Client: My target is a RidA family protein: MRKRYYIRPGMEKYPFSSAVKAGDYIFVSGTAALEDEQGNKLTTVEEQTHEIMRQFRESLDQYGASMDDIVKVSVYIAEQDQWDDMNTVYRSYFGDNLPARVTCVAGLAISGFLVEMDCIAYKP

The starting design is this nanobody: EVQLVESGGGVVQPGGSLRLSCAASGFTSGLSYAYWYRQAAGIERELIASIHWRNRTYYVDSVKGRFTISRDNSENTMYLQMNSLRAEDTGLYYCAAVDGAEVKKGIYKLYWGQGTLVTVSS

Backbone model:
Amino acid sequence: MRKRYYIRPGMEKYPFSSAVKAGDYIFVSGTAALEDEQGNKLTTVEEQTHEIMRQFRESLDQYGASMDDIVKVSVYIAEQDQWDDMNTVYRSYFGDNLPARVTCVAGLAISGFLVEMDCIAYKP
Amino acid sequence: EVQLVESGGGVVQPGGSLRLSCAASGFTSGLSYAYWYRQAAGIERELIASIHWRNRTYYVDSVKGRFTISRDNSENTMYLQMNSLRAEDTGLYYCAAVDGAEVKKGIYKLYWGQGTLVTVSS
Repeated sequence: MRKRYYIRPGMEKYPFSSAVKAGDYIFVSGTAALEDEQGNKLTTVEEQTHEIMRQFRESLDQYGASMDDIVKVSVYIAEQDQWDDMNTVYRSYFGDNLPARVTCVAGLAISGFLVEMDCIAYKP
Repeated sequence: EVQLVESGGGVVQPGGSLRLSCAASGFTSGLSYAYWYRQAAGIERELIASIHWRNRTYYVDSVKGRFTISRDNSENTMYLQMNSLRAEDTGLYYCAAVDGAEVKKGIYKLYWGQGTLVTVSS
């Protein structure tokens, strides 16, 4: 089984890949963001969810995959009351075949993160 | 039955402007969470702009500064003002929305319009 590793530019110093394709499956690392590509601060769960989805798309593009290839998402939100806003943004990125999902309220590793996600895609 | 109907598409030269409208009916709590998507030929439909029920907005980088999403809850209508249009903006534009009353019940169904065509060509 062949493995292909991707590290997003600027992430080379961290002890993890941004994504790994192993056989037909693509594993995208935990993704969270405090800034967009232009350095604008992201202070709401909506903004952070949008940026996570942009980074998922970027990582999947490295393997010729798209958001429709996602089959599993893990979602971690900092506070329970962020559920509806996270979900409404999340919903806007998926078609009718929704991925399997877990969602938990959890303390996130970096101050200011309101949401973090990882995903698994299937691209035969 | 919930319906979304887009209008305002057409042919425009590069640098021109268009204003798209999306008229909504059948929503229990009026227009709450709303979105514009774009689909170019041979490409999957992509989110380009959204407006939160508290009027916070989001734009993808390719349209930021050129497009403005807005809404008029008294008319259940959402708009996309498109300025400085480029050839790459050509495509079908869809509005979509989630009913706020359904969200309070844990229902996140996305309702779709039928699309309006925007063509940017010289």

How does it sit on the target?

Consultant: All structures and outcomes here come from comparing computed models, not from measurement. Numbering is sequential along each chain, not by an antibody scheme.

The binder covers a mostly helical surface. Its Tyr33, Tyr35 and Tyr37 line up along target Asp85, Thr88 and Ser92, while Val103, Tyr108 and Leu110 of CDR3 meet the stretch from target Trp83 to Arg91. CDR2 faces target Glu46 and His50. In the framework, Leu47 rests on target Tyr93 and Lys64 pairs with target Asp36.

Client: Binder Tyr35, in CDR1, hydrogen-bonds to the backbone of target Thr88 and lies against Ser92. What is your verdict on Y35E?

Consultant: Unfavourable; predicted binding falls far below that of the parent sequence, meaning the best design so far. No reliable pose emerges. Glutamate probably cannot replace the ring's packing or donate its hydrogen bond.

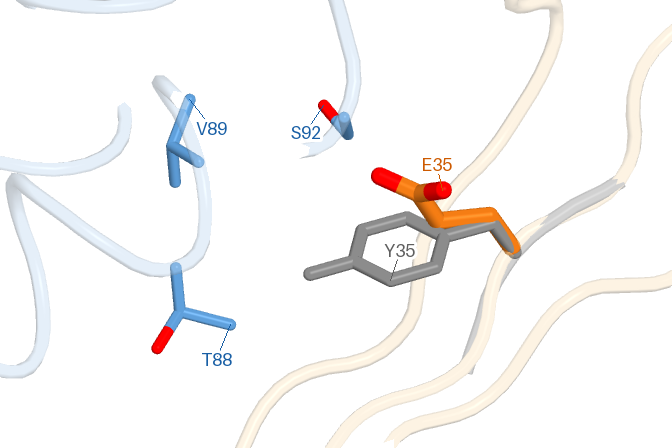
Y35E laid onto the parent's pose near target Thr88, Val89 and Ser92, with the old side chain gray, the new one orange and target residues blue. The close-ups each come from a single predicted structure, whose polar contacts are dashed; a bond that most other predictions lack is treated as absent in the text.

Client: Leu110 in CDR3 leans on target Arg91. Were the binder to carry L110W, how would it fare?

Consultant: Likely worse than the parent sequence. The binder's placement becomes uncertain, perhaps because tryptophan is too bulky for that space.

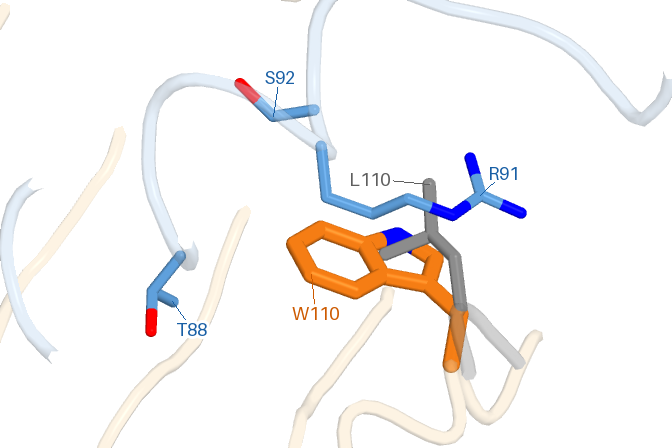
L110W beside target Thr88, Arg91 and Ser92.

Client: In CDR3, Val98 grazes target Thr88, while Tyr108 hydrogen-bonds to target Trp83, Asp84 and Asn87 and presses against Asn87 and Arg91. Does V98S with Y108T improve binding?

Consultant: No, predicted binding declines sharply, with no dependable pose. Losing the well-connected tyrosine is the likelier cause, though this variant cannot separate the changes.

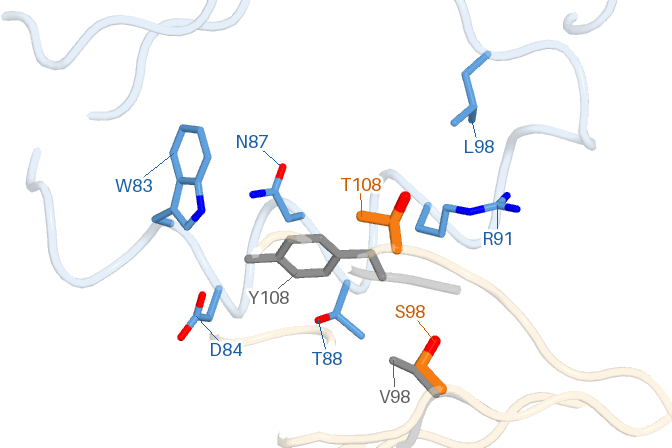
V98S and Y108T laid onto the parent's pose, near target Trp83, Asp84, Asn87, Thr88 and Arg91.

Client: Tyr33 in CDR1 hydrogen-bonds to target Asp85 and rests on Thr88. Does the Y33N variant bind more tightly?

Consultant: No, modelled binding is essentially unchanged, so the parent sequence stays. Asparagine keeps the Thr88 contact without the bond to Asp85, suggesting that bond is dispensable.

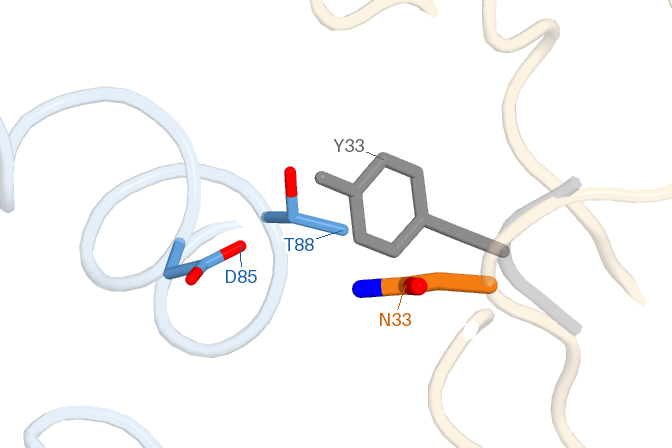
Y33N beside target Asp85 and Thr88.

Client: How do you judge Y108S alone, replacing the binder tyrosine that meets target Trp83, Asp84, Asn87 and Arg91?

Consultant: Unfavourable; expected binding drops steeply, and the binder finds no settled position. Serine also has a hydroxyl, so the missing ring and its reach probably explain the loss.

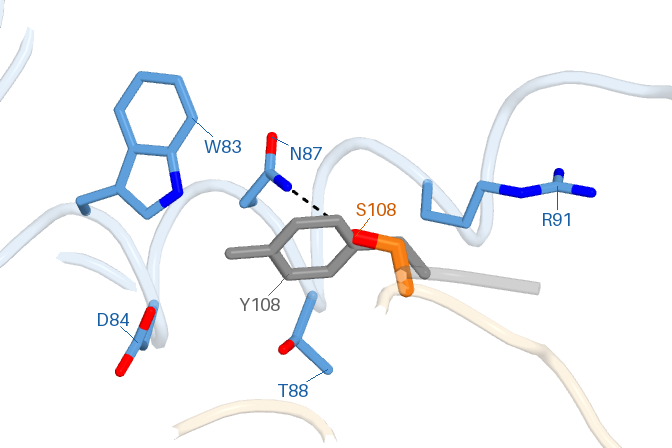
Y108S among target Trp83, Asp84, Asn87, Thr88 and Arg91.

Client: Tyr58 in CDR2 lies against target His50. How would Y58N fare together with Y108R, at that same CDR3 site?

Consultant: Likely far worse than the parent sequence, with no trustworthy pose. Two rings disappear, and the new arginine may be repelled by target Arg91, but the blame cannot be divided.

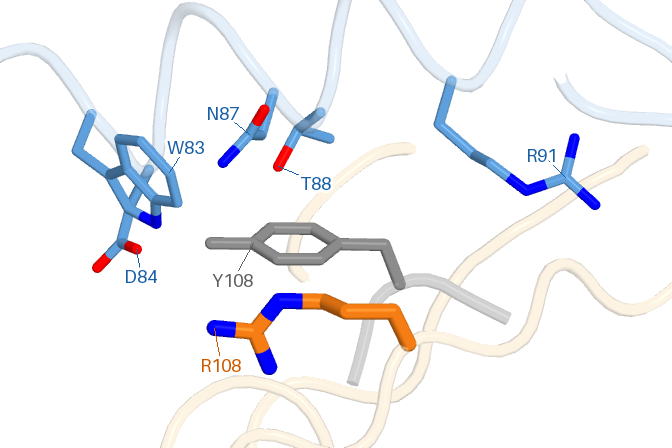
Y108R laid onto the parent's pose, near target Trp83, Asp84, Asn87 and Arg91.

Client: Does Y58K alone, exchanging the binder ring beside target His50 for lysine, improve binding?

Consultant: No, computed binding declines. The pose is unresolved, but a flexible, charged chain is plausibly a poor substitute for a flat ring against histidine.

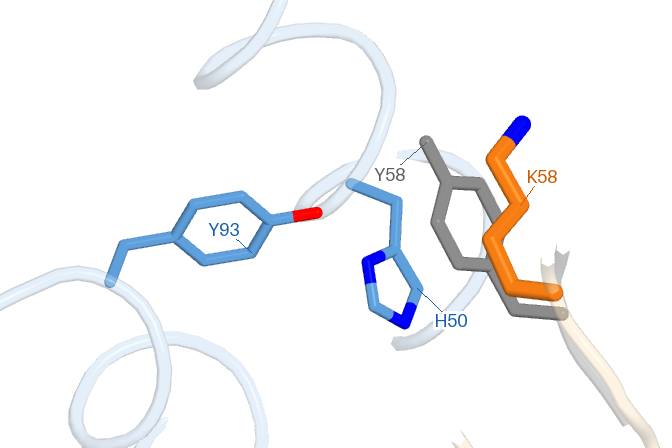
Y58K beside target His50 and Tyr93.

Client: Binder Val98 only brushes target Thr88. Does the V98Q variant bind more tightly?

Consultant: Yes, it is predicted to, and V98Q joins the parent sequence. Glutamine lightly touches target Thr88 and Arg91, while binder His52 loses its hydrogen bond to target Asp85 and binder Val103 eases off target Asp84. A longer polar chain may suit this spot, though these contacts do not explain the gain.

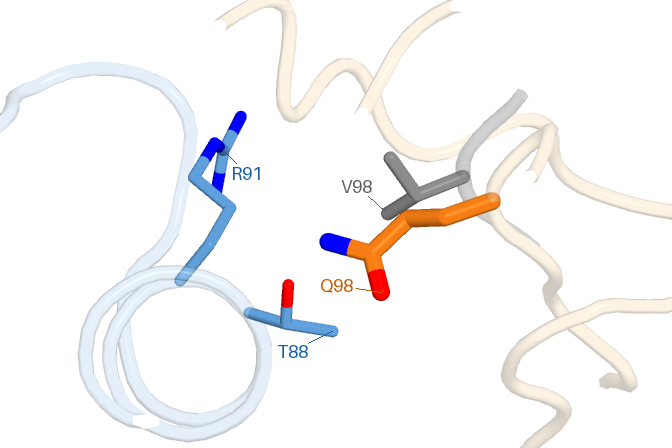
V98Q beside target Thr88 and Arg91.

Client: Binder Val103 now just skims target Asp84 and Thr88, and binder Tyr58 still meets target His50. Your verdict on Y58N with V103T?

Consultant: Unfavourable; predicted binding goes down and the pose is uncertain. Given Y58K, I suspect the lost ring, although V103T may contribute.

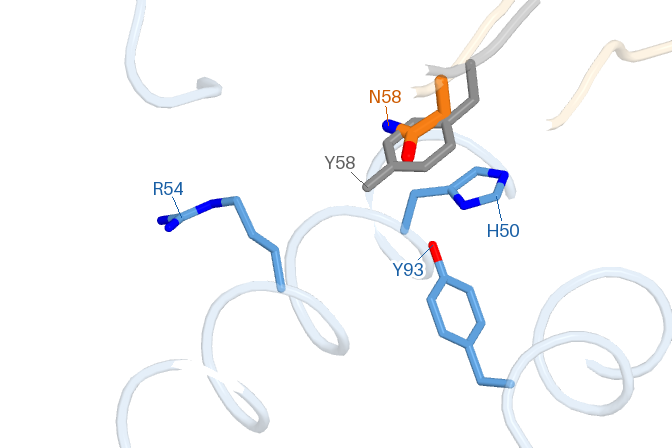
Y58N beside target His50, Arg54 and Tyr93.

Client: His52 in CDR2 has only faint contact with target Glu46 and Asp85. How would H52A fare?

Consultant: Likely on par with the parent sequence, and it is not kept. Alanine makes no lasting contact, so the histidine seems to add little in this setting.

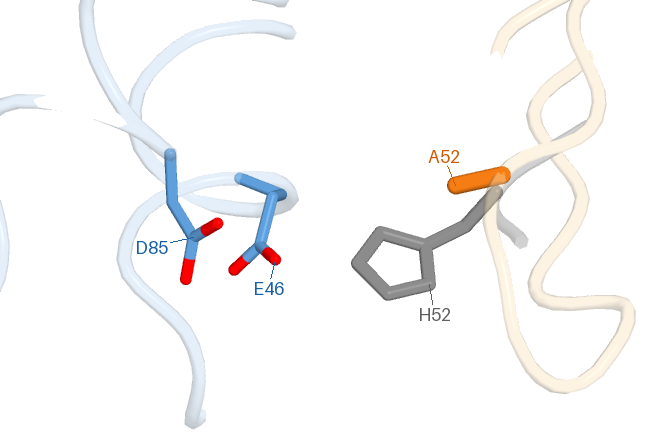
H52A near target Glu46 and Asp85.

Client: Binder Tyr108 retains its hydrogen bonds and sits against target Asp84, Asn87 and Arg91. Does Y108E improve binding?

Consultant: No, modelled binding declines greatly, leaving no credible pose. Repulsion from Asp84 is possible, but the loss of the ring is what the replacements so far share.

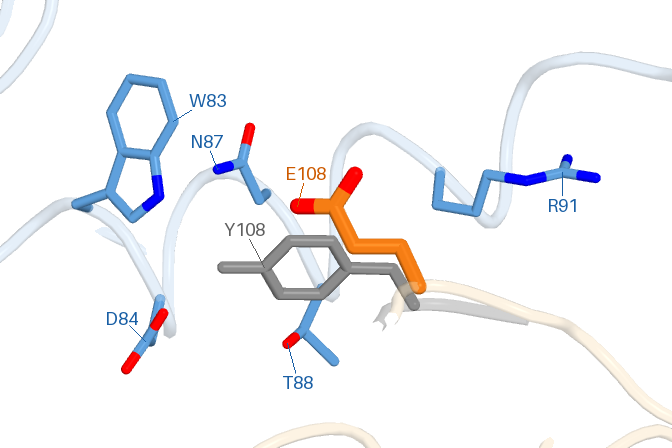
Y108E laid onto the parent's pose, near target Trp83, Asp84, Asn87 and Arg91.

Client: Take those two binder sites together, the lightly engaged His52 and the hydrogen-bonded Tyr108. Does H52L with Y108F bind more tightly?

Consultant: No, predicted binding is essentially unchanged, and neither is carried forward. Leu52 rests on target Glu46, and Phe108 keeps the packing against target Asp84, Asn87 and Arg91 without the hydrogen bonds. Binder Tyr33 also loses its bond to target Asp85. The ring at 108 appears to matter more than the hydroxyl, though leucine could be offsetting a loss.

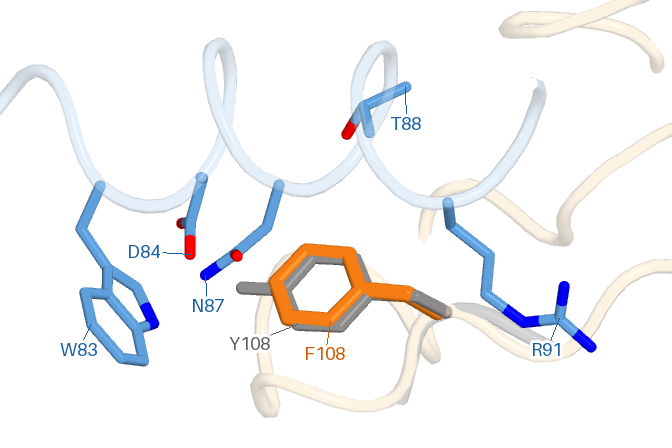
Y108F among target Trp83, Asp84, Asn87, Thr88 and Arg91.

Client: What verdict would you give L110H, where the binder's leucine meets target Arg91?

Consultant: Unfavourable; expected binding falls a long way, with no clear placement. Taken with L110W, this suggests that rigid rings fit poorly here.

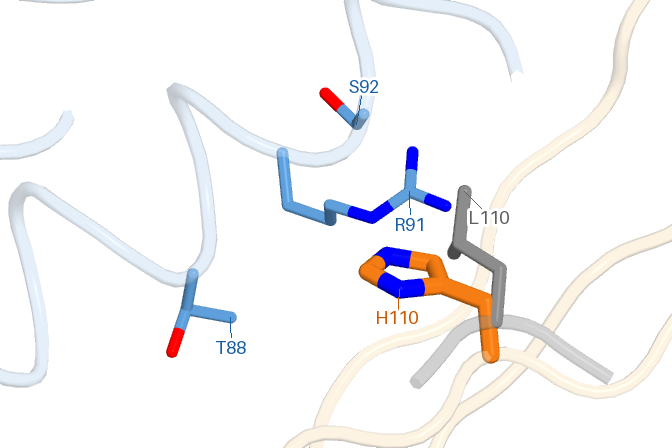
L110H laid onto the parent's pose, near target Thr88, Arg91 and Ser92.

Client: With binder Val103 skimming target Asp84 and Thr88, and binder Leu110 on target Arg91, how would V103R plus L110Q fare?

Consultant: Likely level with the parent sequence, which stays. Arg103 forms a salt bridge with target Asp84, Gln110 only grazes target Arg91 and Ser92, and binder His52 regains its bond to target Asp85. The new charge pair may compensate for looser packing.

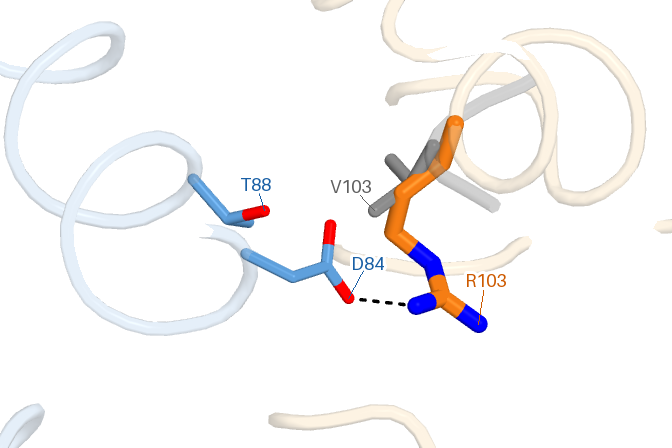
V103R beside target Asp84 and Thr88.

Client: Ser50 in CDR2 hydrogen-bonds to the target's His50. Does S50H improve binding?

Consultant: Yes, predicted binding improves greatly, and S50H enters the parent sequence. The new histidine keeps a hydrogen bond to target His50 and also packs against it, probably filling space that serine left open. Binder His52 engages target Asp85 and binder Arg56 settles against target Thr44, while binder Tyr33 loses its bond to Asp85.

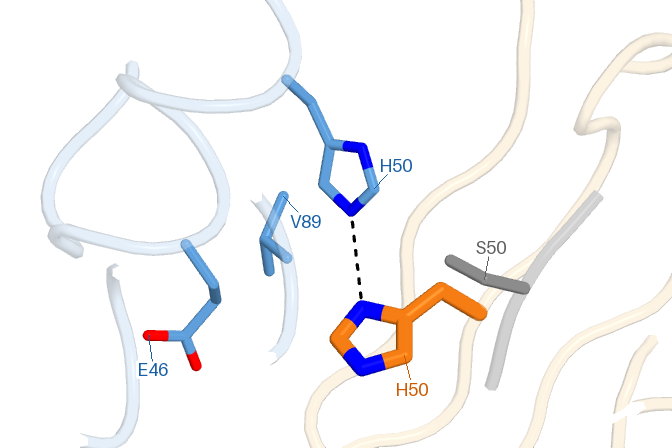
Binder S50H beside target Glu46, His50 and Val89.

Client: Binder Gln98 now lies against target Thr88 and hydrogen-bonds to its backbone. Does the Q98L variant bind more tightly?

Consultant: No; computed binding is weaker. Leucine keeps the packing but cannot make that bond. Binder Tyr108 loses its packing with target Asp84, and new hydrogen bonds to target Glu46 and Arg91 do not make up the difference. With both valine and leucine behind glutamine, a polar tip seems useful.

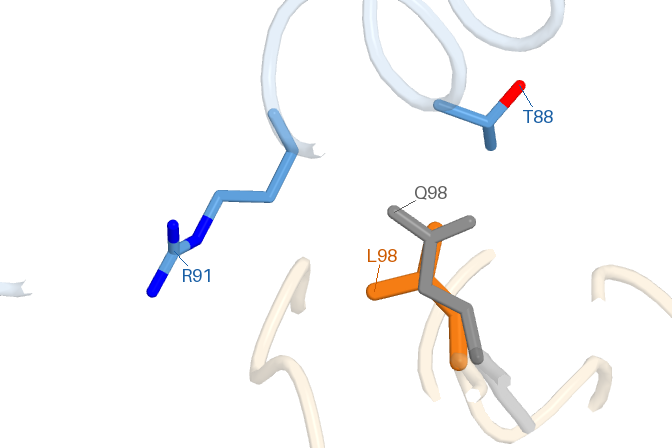
Q98L beside target Thr88 and Arg91.

Client: Arg56 in CDR2 rests on target Thr44 and forms salt bridges with Glu46 and Asp85. How do you judge R56Y?

Consultant: Unfavourable; predicted binding drops heavily. Tyrosine lies against target Glu46 and Glu47 but offers these acids no positive charge, which is the likely cost. Contacts shift elsewhere, including a new salt bridge from binder Arg54 to target Asp85, without rescuing the variant.

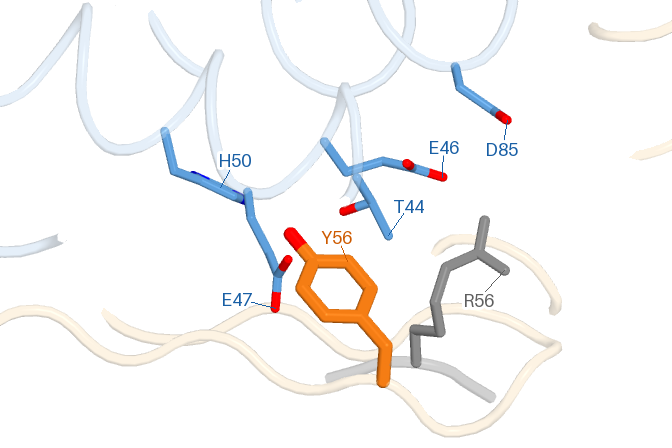
R56Y among target Thr44, Glu46, Glu47, His50 and Asp85.

Client: Ser32 in CDR1 has no stable target contact, and Trp53 in CDR2 just brushes target Asp85. How would S32D with W53R fare?

Consultant: Likely better than the parent sequence, and both are kept. Neither new residue touches the target consistently, so contacts do not explain the gain, and neither change can take the credit alone.

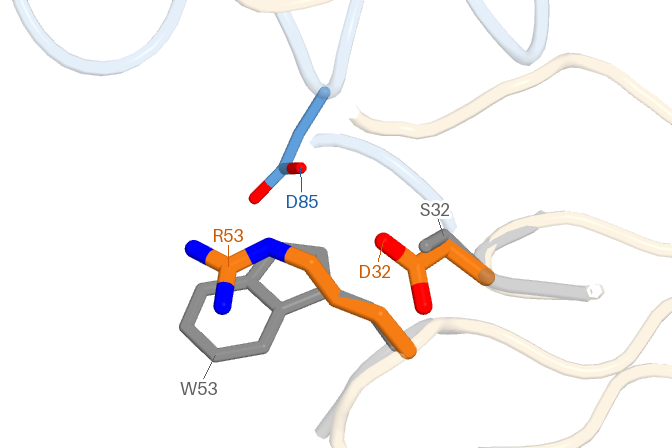
S32D and W53R, shown with target Asp85.

Client: Which design comes out best overall?

Consultant: The one carrying S32D, S50H, W53R and V98Q, with a confidently modelled interface and far better predicted binding than the start: EVQLVESGGGVVQPGGSLRLSCAASGFTSGLDYAYWYRQAAGIERELIAHIHRRNRTYYVDSVKGRFTISRDNSENTMYLQMNSLRAEDTGLYYCAAQDGAEVKKGIYKLYWGQGTLVTVSS

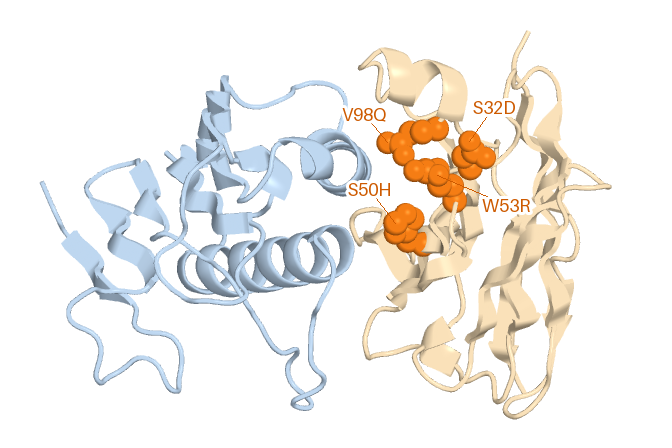
The final complex, with the target pale blue, the binder pale orange and the side chains changed by S32D, S50H, W53R and V98Q as orange spheres.

Client: So what does this target want from a binder?

Consultant: Along the target helix from Trp83 to Tyr93, the predictions favour tyrosine at binder position 35, an aromatic ring at 108, leucine at 110, and glutamine at 98 to reach the backbone of target Thr88. Around target His50, they favour histidine at binder position 50 and tyrosine at 58. Binder Arg56 supplies the positive charge for target Glu46 and Asp85. Binder Asp32 and Arg53 are favoured as a pair, while positions 33 and 52 look more tolerant.

They argue against small or charged residues at binder position 108, glutamate at 35, rings at 110, a purely hydrophobic side chain at 98, and giving up either the ring at 58 or the charge at 56.